# Designing a nanobody against a SelT/selW/selH selenoprotein

Target, a SelT/selW/selH selenoprotein from Alphaproteobacteria: MSEVTIVYCRPCGYEKRAKEAAAALREQLALESDLVPGRGGIFEVRIGDRIVASRSKGHFPSPDEIVAAVAAARH

Starting nanobody, numbered sequentially along the chain: QVQLQESGGGLVQAGGSLRLSCAASGNVSSILYMGWYRQAPGKEREFVAGIVRDYTNYADSVKGRFTISRDNAKNTVYLQMNSLKPEDTAVYYCAALLPYSSETYWGQGTQVTVSS

Backbone model:
């Protein structure tokens, strides 16, 4: 069971971004991620039920932003 | 293996400033993430500021007052703390993460005390 979940809009074409985020977390933090398809423009990085990074107003968090957010939340 | 050493803590009056340093030694060439955390007596440790490459992030309680920076040549991260408040009183810890490692490296901590 992975510590991180990445929920992403599959019909919007966000799967590549989700995979890039998962790869950055594996490479930089040694964390596995569950990739969960969704819809409605969603792109969220969660630890448990807590959203630590997300797409907002068309802006996607970069891999570095995602790594920083997850690292901060894991303390 | 990485060792972290914080310095720069002390006693300061409210409204004052301090600059913390965290020097990394050992196998440091691949450190990507460094961050500052703090723990007040009787409270849980909380995130203060972090840096990944050029990206920085801050806890809401310190935004606009604290600045994290890094000197890669010296493998040192800094926390400039301005407009200090009594609620900033805590032991401040430096943390580092290396690629492909689940282990977080922590310093011993440096005490910051802000008096009114």
């Amino acid at each position: 069971m992975s510590e991180v979940t990445i929920v992403y809009c599959r019909p919007c074409g966000y799967e590549k971004r989700a995979k890039e985020a998962a790869a950055a977390l594996r490479e930089q933090l040694a964390l596995e991620s569950d990739l969960v398809p969704g819809r409605g423009g969603i792109f969220e990085v969660r630890i448990g039920d807590r959203i630590v990074a997300s797409r907002s107003k068309g802006h996607f968090p970069s891999p570095d932003e995602i790594v920083a957010a997850v690292a901060a939340a894991r303390h | 293996q990485v060792q972290l050493q914080e310095s720069g803590g002390g006693l300061v009056q409210a409204g004052g400033s301090l600059r913390l340093s965290c020097a990394a030694s050992g196998n440091v060439s691949s450190i990507l993430y460094m961050g500052w955390y703090r723990q007040a007596p009787g409270k849980e440790r909380e995130f203060v500021a972090g840096i990944v490459r050029d990206y920085t992030n801050y806890a809401d309680s310190v935004k606009g007052r604290f600045t994290i920076s890094r000197d890669n040549a010296k493998n040192t991260v800094y926390l400039q703390m301005n407009s200090l408040k009594p609620e900033d009183t805590a032991v401040y810890y430096c943390a580092a993460l290396l690629p492909y490692s689940s282990e977080t490296y922590w310093g011993q901590g440096t005490q910051v005390t802000v008096s009114s």

The structures and binding effects described here are a model's predictions, plausible estimates rather than measurements.

## Trial 1

What do L32N, N57L and L97V do to the starting nanobody, our first reference? L32 in CDR1 packs against target Q28, N57 in CDR2 against target A68, and L97 in CDR3 against target L29.

Prediction: Affinity rises, and this design becomes the reference. N32 adds a hydrogen bond to Q28, L57 covers both A68 and A69, and V97 still meets L29. Binder Y33 also gains contact with A68. An amide plausibly suits the glutamine and a leucine the nonpolar alanines, though their contributions cannot be separated.

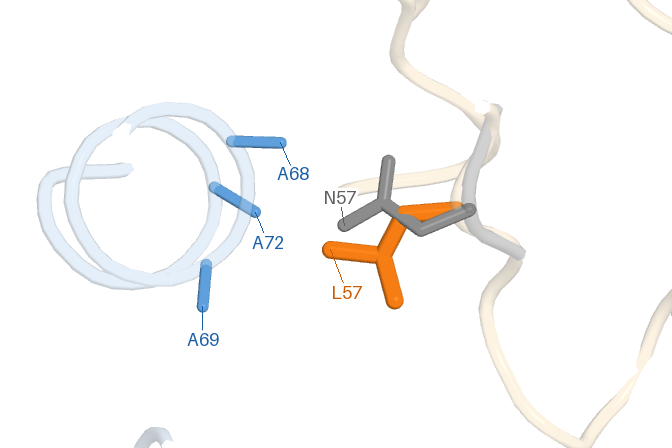
N57L beside target A68, A69 and A72, with the old side chain gray, the new one orange and target residues blue. Dashes in these pictures mark polar contacts in a single prediction; some don't hold up in repeat predictions, and the text doesn't count them.

## Trial 2

How does the nanobody fare with Y33T, Y55K, V97T and P99S? Y33 lies on target A68 and A71, Y55 on D64, E65 and A68, and V97 on L29. P99 grazes target E27 and Q28.

Prediction: Binding becomes much less likely, and the reference stays. The model cannot place the variant reliably. Losing two aromatic rings and making position 97 polar probably strips away too much packing.

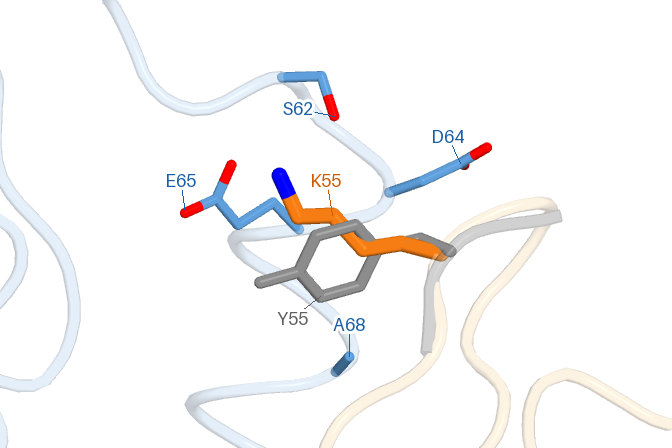
Y55K laid onto the reference pose, near target S62, D64, E65 and A68.

## Trial 3

What follows from N32R, Y33H, L57I and Y100H? N32 hydrogen-bonds to target Q28, while Y33 and L57 cover the target's helical alanines. Y100 rests on target E27, their backbones joined by a hydrogen bond.

Prediction: The substitutions are expected to hurt badly and are dropped. No dependable pose emerges. Arginine may be too long for position 32, and histidine offers less nonpolar surface than tyrosine, but neither explanation is tested alone.

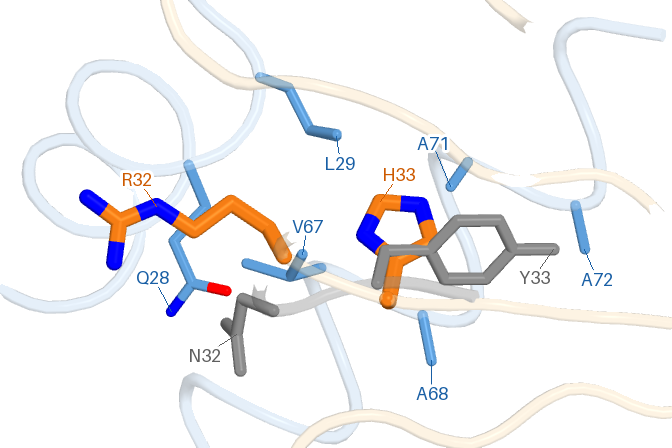
Y33H and N32R with target Q28, L29, V67, A68, A71 and A72.

## Trial 4

Do N32F, L57Q and P99L help or hurt? N32 bonds to target Q28, L57 sits against target A68 and A69, and P99 only brushes target E27 and Q28.

Prediction: The modelled interaction gets far weaker, so the reference holds. The variant's placement is uncertain. Phenylalanine cannot supply asparagine's side-chain hydrogen bond, and glutamine brings a polar group to the alanines, either of which could contribute.

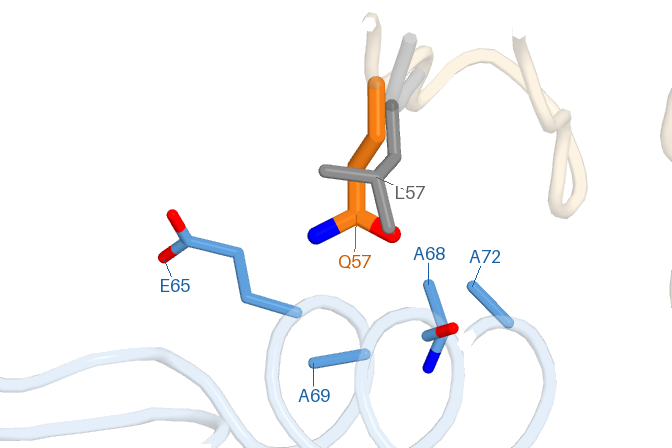
L57Q alongside target E65, A68, A69 and A72.

## Trial 5

What happens with the larger side chains of N32Y, V52H, V97F and S101M? N32 contacts target Q28, V52 in CDR2 meets target D64 and A68, and V97 meets target L29. S101 skims target L29 and A30.

Prediction: Affinity falls sharply, and none is kept. With no trustworthy complex to inspect, crowding is a reasonable guess: three rings replace compact residues that already touch the target.

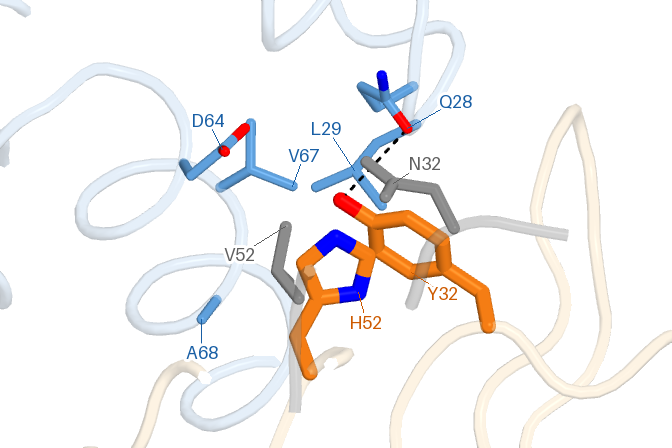
V52H and N32Y among target Q28, L29, D64, V67 and A68.

## Trial 6

What is the effect of Y55K, L98S and S101V? Y55 spans target D64, E65 and A68. In CDR3, L98 just reaches target Q28, and S101 lightly touches target L29 and A30.

Prediction: This variant is far less likely to bind and is set aside. The model settles on no clear pose. Lysine might seem a match for two acidic residues, but both variants carrying Y55K fare poorly, suggesting that the ring's packing matters more. L98S could also disturb the loop.

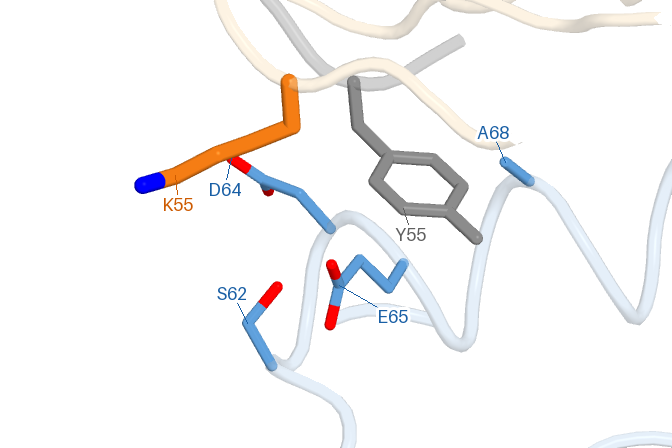
Y55K next to target S62, D64, E65 and A68.

## Trial 7

How do R53D and S102L change the picture? R53 in CDR2 packs against target D64 and forms a salt bridge with it. S102 in CDR3 has slight contact with target A30.

Prediction: The pair is expected to hurt greatly, leaving the reference unchanged. No convincing arrangement is found. Aspartate would put a negative charge near D64, so repulsion is plausible, though leucine at 102 may share the blame.

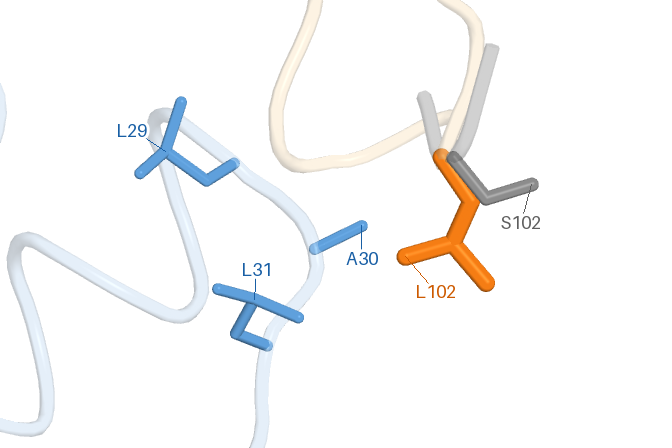
S102L overlaid on the reference pose, beside target L29, A30 and L31.

## Trial 8

What comes of V52F, R53G and Y55W, all in CDR2? All three original residues touch target D64, R53 through a salt bridge. V52 and Y55 also meet target A68, and Y55 reaches E65.

Prediction: A large drop in affinity rules out the set. The model has little confidence in any pose. Two enlarged side chains may not fit together against the helix, and the effect of losing the salt bridge cannot be judged separately.

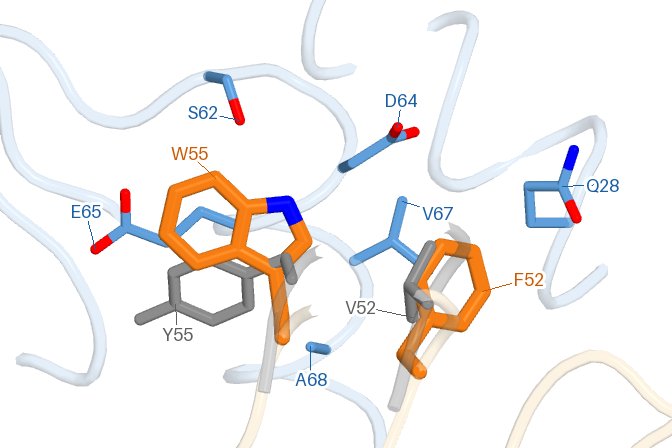
V52F and Y55W with target Q28, S62, D64, E65, V67 and A68.

## Trial 9

Where do Y55I and V97I lead? Y55 covers target D64, E65 and A68, while V97 rests against target L29.

Prediction: The modelled interaction weakens, and the reference stands. I55 retains only E65, and binder Y33 loses its contact with A68. I97 still packs on L29. The lost contacts suggest that a branched side chain cannot cover the helix as tyrosine's flat ring does.

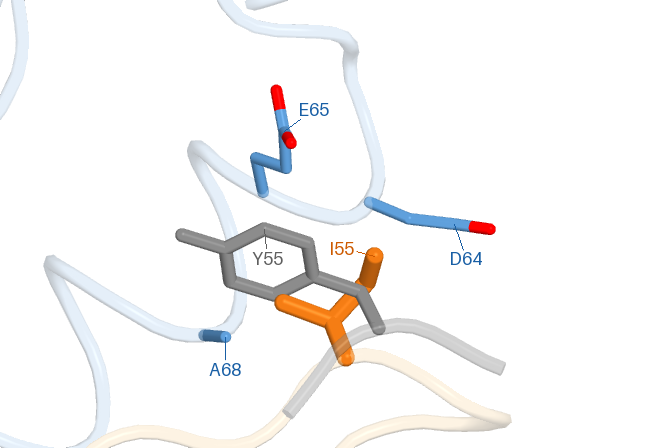
Y55I facing target D64, E65 and A68.

## Trial 10

What do S101V and S102P do in CDR3? Both serines sit at the interface's edge, S101 grazing target L29 and A30, and S102 grazing A30.

Prediction: Together they are expected to help, and the variant becomes the reference. P102 packs against A30, while V101 remains peripheral. Proline offers a small nonpolar surface to the alanine and may stiffen the loop, though valine could also influence its shape.

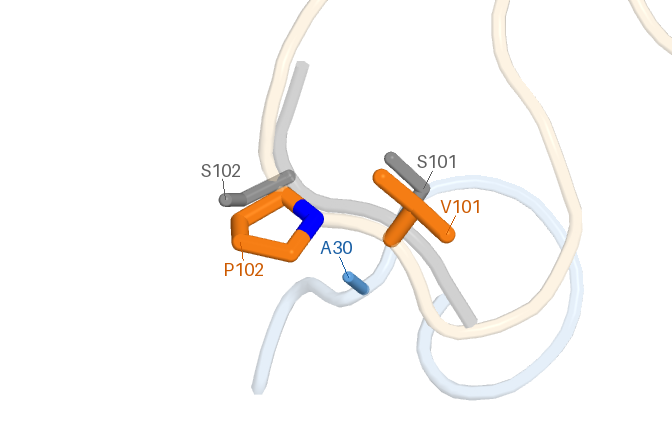
S102P and S101V near target A30.

## Trial 11

How does the design respond to Y33G, Y55L, V101L and T104I? Y33 and Y55 lie along the target helix bearing A68, and V101 skims target L29 and A30. T104 in CDR3 packs against and hydrogen-bonds to target H75.

Prediction: Binding is much less likely, so the substitutions are discarded. No reliable pose remains. Removing both rings and the threonine hydroxyl probably costs several supports at once.

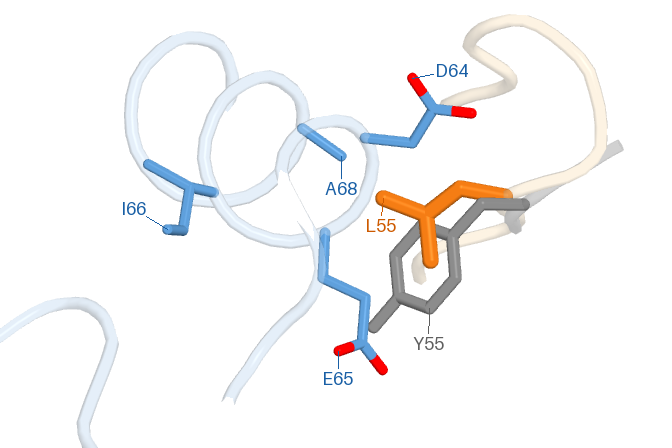
Y55L placed on the reference pose, with target D64, E65, I66 and A68.

## Trial 12

What results from V52R, Y55R, P99Y and P102L? V52 contacts target D64, V67 and A68, and Y55 contacts D64, E65 and A68. P99 brushes target E27 and Q28, and P102 rests on target A30.

Prediction: Affinity falls steeply, and the reference is retained. The model cannot position this variant with confidence. Despite the nearby acids, arginines may be poor replacements for residues that also cover nonpolar parts of the helix.

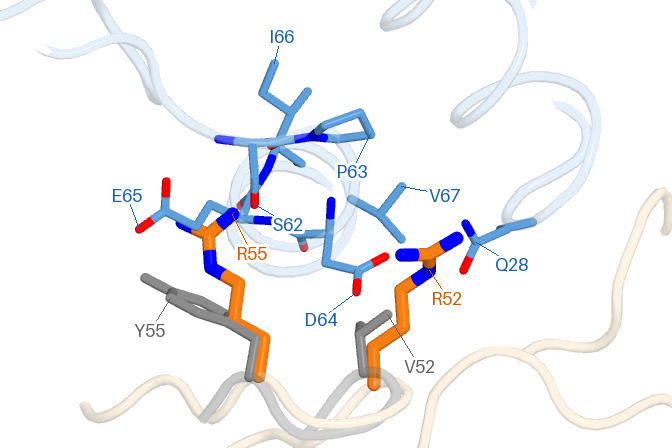
V52R and Y55R superimposed on the reference pose, near target Q28 and S62 through V67.

## Trial 13

Do P99K, V101W, P102I and T104L suit this target? P99 and V101 make glancing contacts along target E27 to A30. P102 packs against target A30, and T104 bonds to target H75.

Prediction: The modelled interaction gets much weaker, and nothing carries forward. The binding geometry is unresolved. Replacing both prolines while adding bulk could reshape CDR3, and leucine cannot reproduce threonine's side-chain hydrogen bond.

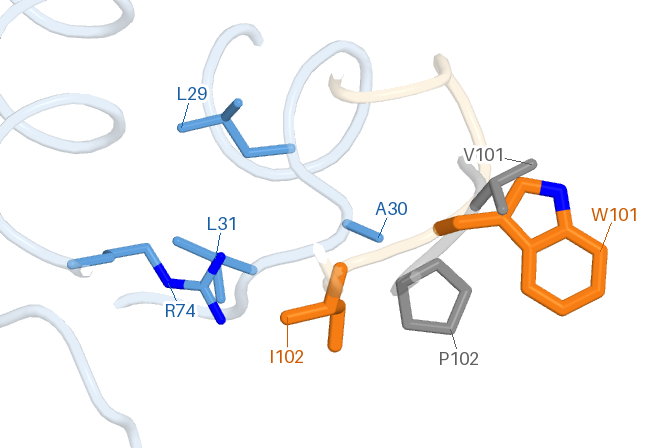
V101W and P102I laid over the reference pose, beside target L29, A30, L31 and R74.

## Trial 14

What happens with two glycines, R53G and Y100G? R53 forms a salt bridge with target D64. Y100 packs against target R26 and E27 and shares a backbone hydrogen bond with E27.

Prediction: They are expected to hurt considerably and are not adopted. G53 makes no consistent contact, and G100 only grazes E27 and A30. The backbone bond disappears even though glycine has the atoms for it, suggesting that a side chain at 100 helps hold the loop in place.

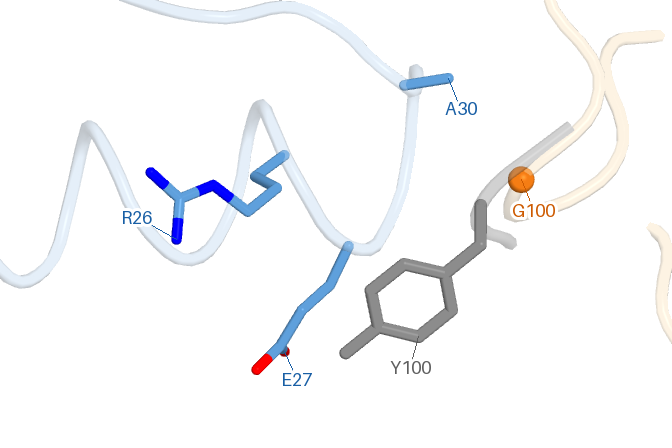
Y100G with target R26, E27 and A30.

## Trial 15

How do R53G, V97L and P99R fare together? R53 pairs with target D64, V97 contacts target L29, and P99 lightly touches target E27 and Q28.

Prediction: Affinity drops a long way, and the reference remains. G53 hardly reaches D64, L97 keeps L29, and R99 packs against E27 without a salt bridge. Binder L57 gains contact with A69. One charge pair is lost and none replaces it, but the contacts do not fully explain so large a drop.

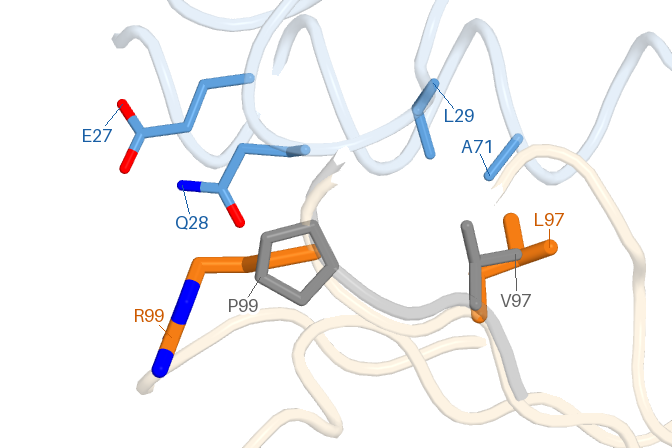
V97L and P99R near target E27, Q28, L29 and A71.

## Trial 16

What is the result of N32S, R53G, P99R and Y100L? In the reference, N32 packs against target Q28, and R53 pairs with target D64. P99 grazes target E27 and Q28, while Y100 covers R26 and E27 and bonds to the backbone of E27.

Prediction: The modelled interaction gets stronger, making this the new reference. S32 hydrogen-bonds to the backbone of Q28. R99 packs against E27 and Q28 and forms a salt bridge with E27. L100 preserves the packing and backbone bond to E27, while G53 scarcely touches D64.

Trial 15 also contains R53G and P99R, so the difference lies in having serine at 32, valine at 97 and leucine at 100. These may let the loops settle so that R99 can pair with E27.

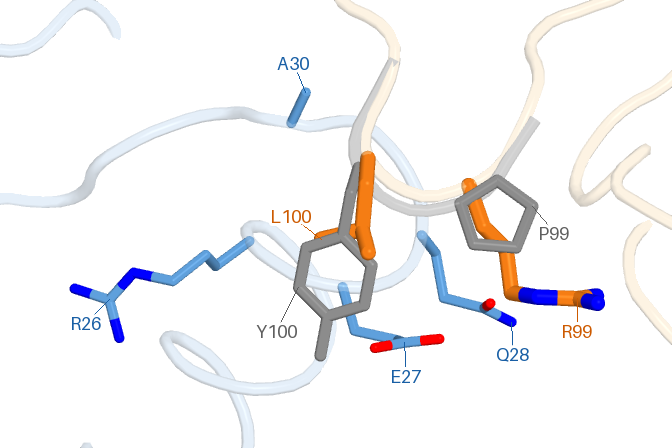
Y100L and P99R beside target R26, E27, Q28 and A30.

## Trial 17

What follows from Y33F, V97L, L100G and P102S? Y33 rests on target A71, V97 on L29 and P102 on A30. L100 packs against target E27 and bonds to its backbone.

Prediction: The variant is far less likely to bind, and the reference stays. F33 keeps A71, and L97 touches both L29 and A71. G100 loses the backbone bond, as in trial 14, and S102 only skims L29, A30 and R74. A looser CDR3 is the likely cause.

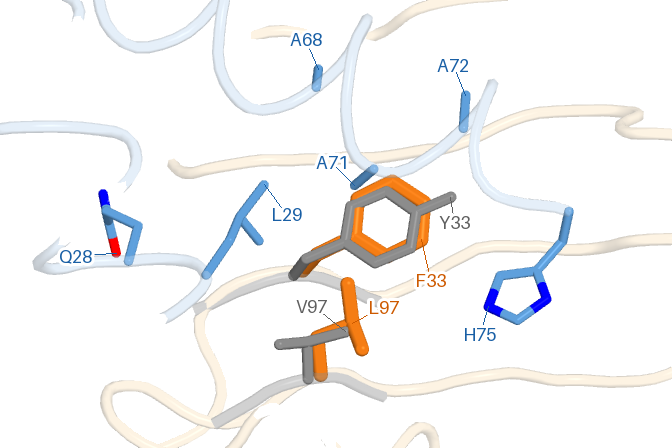
Y33F and V97L with target Q28, L29, A68, A71, A72 and H75.

## What this target wants

The best design comes from trial 16 and combines the substitutions kept in trials 1, 10 and 16. Its predicted affinity is far above the starting nanobody's, and the model is confident in its interface.

Final nanobody: QVQLQESGGGLVQAGGSLRLSCAASGNVSSISYMGWYRQAPGKEREFVAGIVGDYTLYADSVKGRFTISRDNAKNTVYLQMNSLKPEDTAVYYCAAVLRLVPETYWGQGTQVTVSS

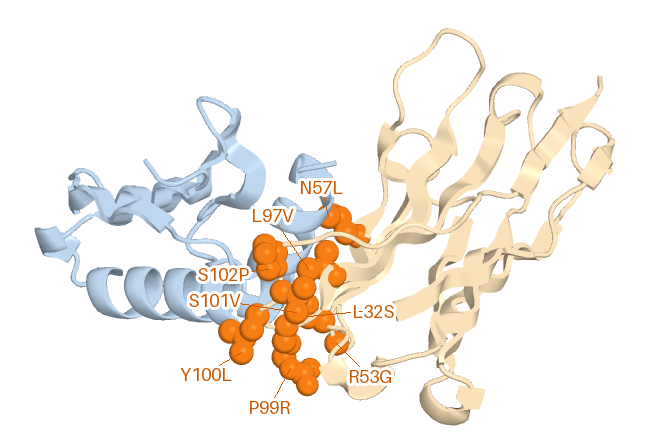
The final complex, with the target pale blue, the binder pale orange and side chains that differ from the start as orange spheres.

Along the target helix running from D64, the predictions favor aromatic and compact nonpolar side chains. Binder V52, Y55 and L57 surround target A68, with Y55 also covering D64 and E65. Binder Y33 meets A71, while framework Y37 bonds to that residue's backbone and F47 covers A72. Binder T104 hydrogen-bonds to target H75, which Y37 and W106 also pack against.

At target E27 to A30, the predictions favor a small polar residue at binder position 32 for Q28, valine at 97 for L29 and proline at 102 for A30. Target E27 takes a salt bridge from binder R99, given suitable neighbors, and a backbone bond from position 100, where leucine or tyrosine serves. In that setting, binder R53's salt bridge to D64 is dispensable.

The predictions disfavor variants that replace binder Y55, add bulk at 32, 52 or 97, put glycine at 100 or make 104 nonpolar. Every trial changes several residues, so these preferences are inferences from combinations.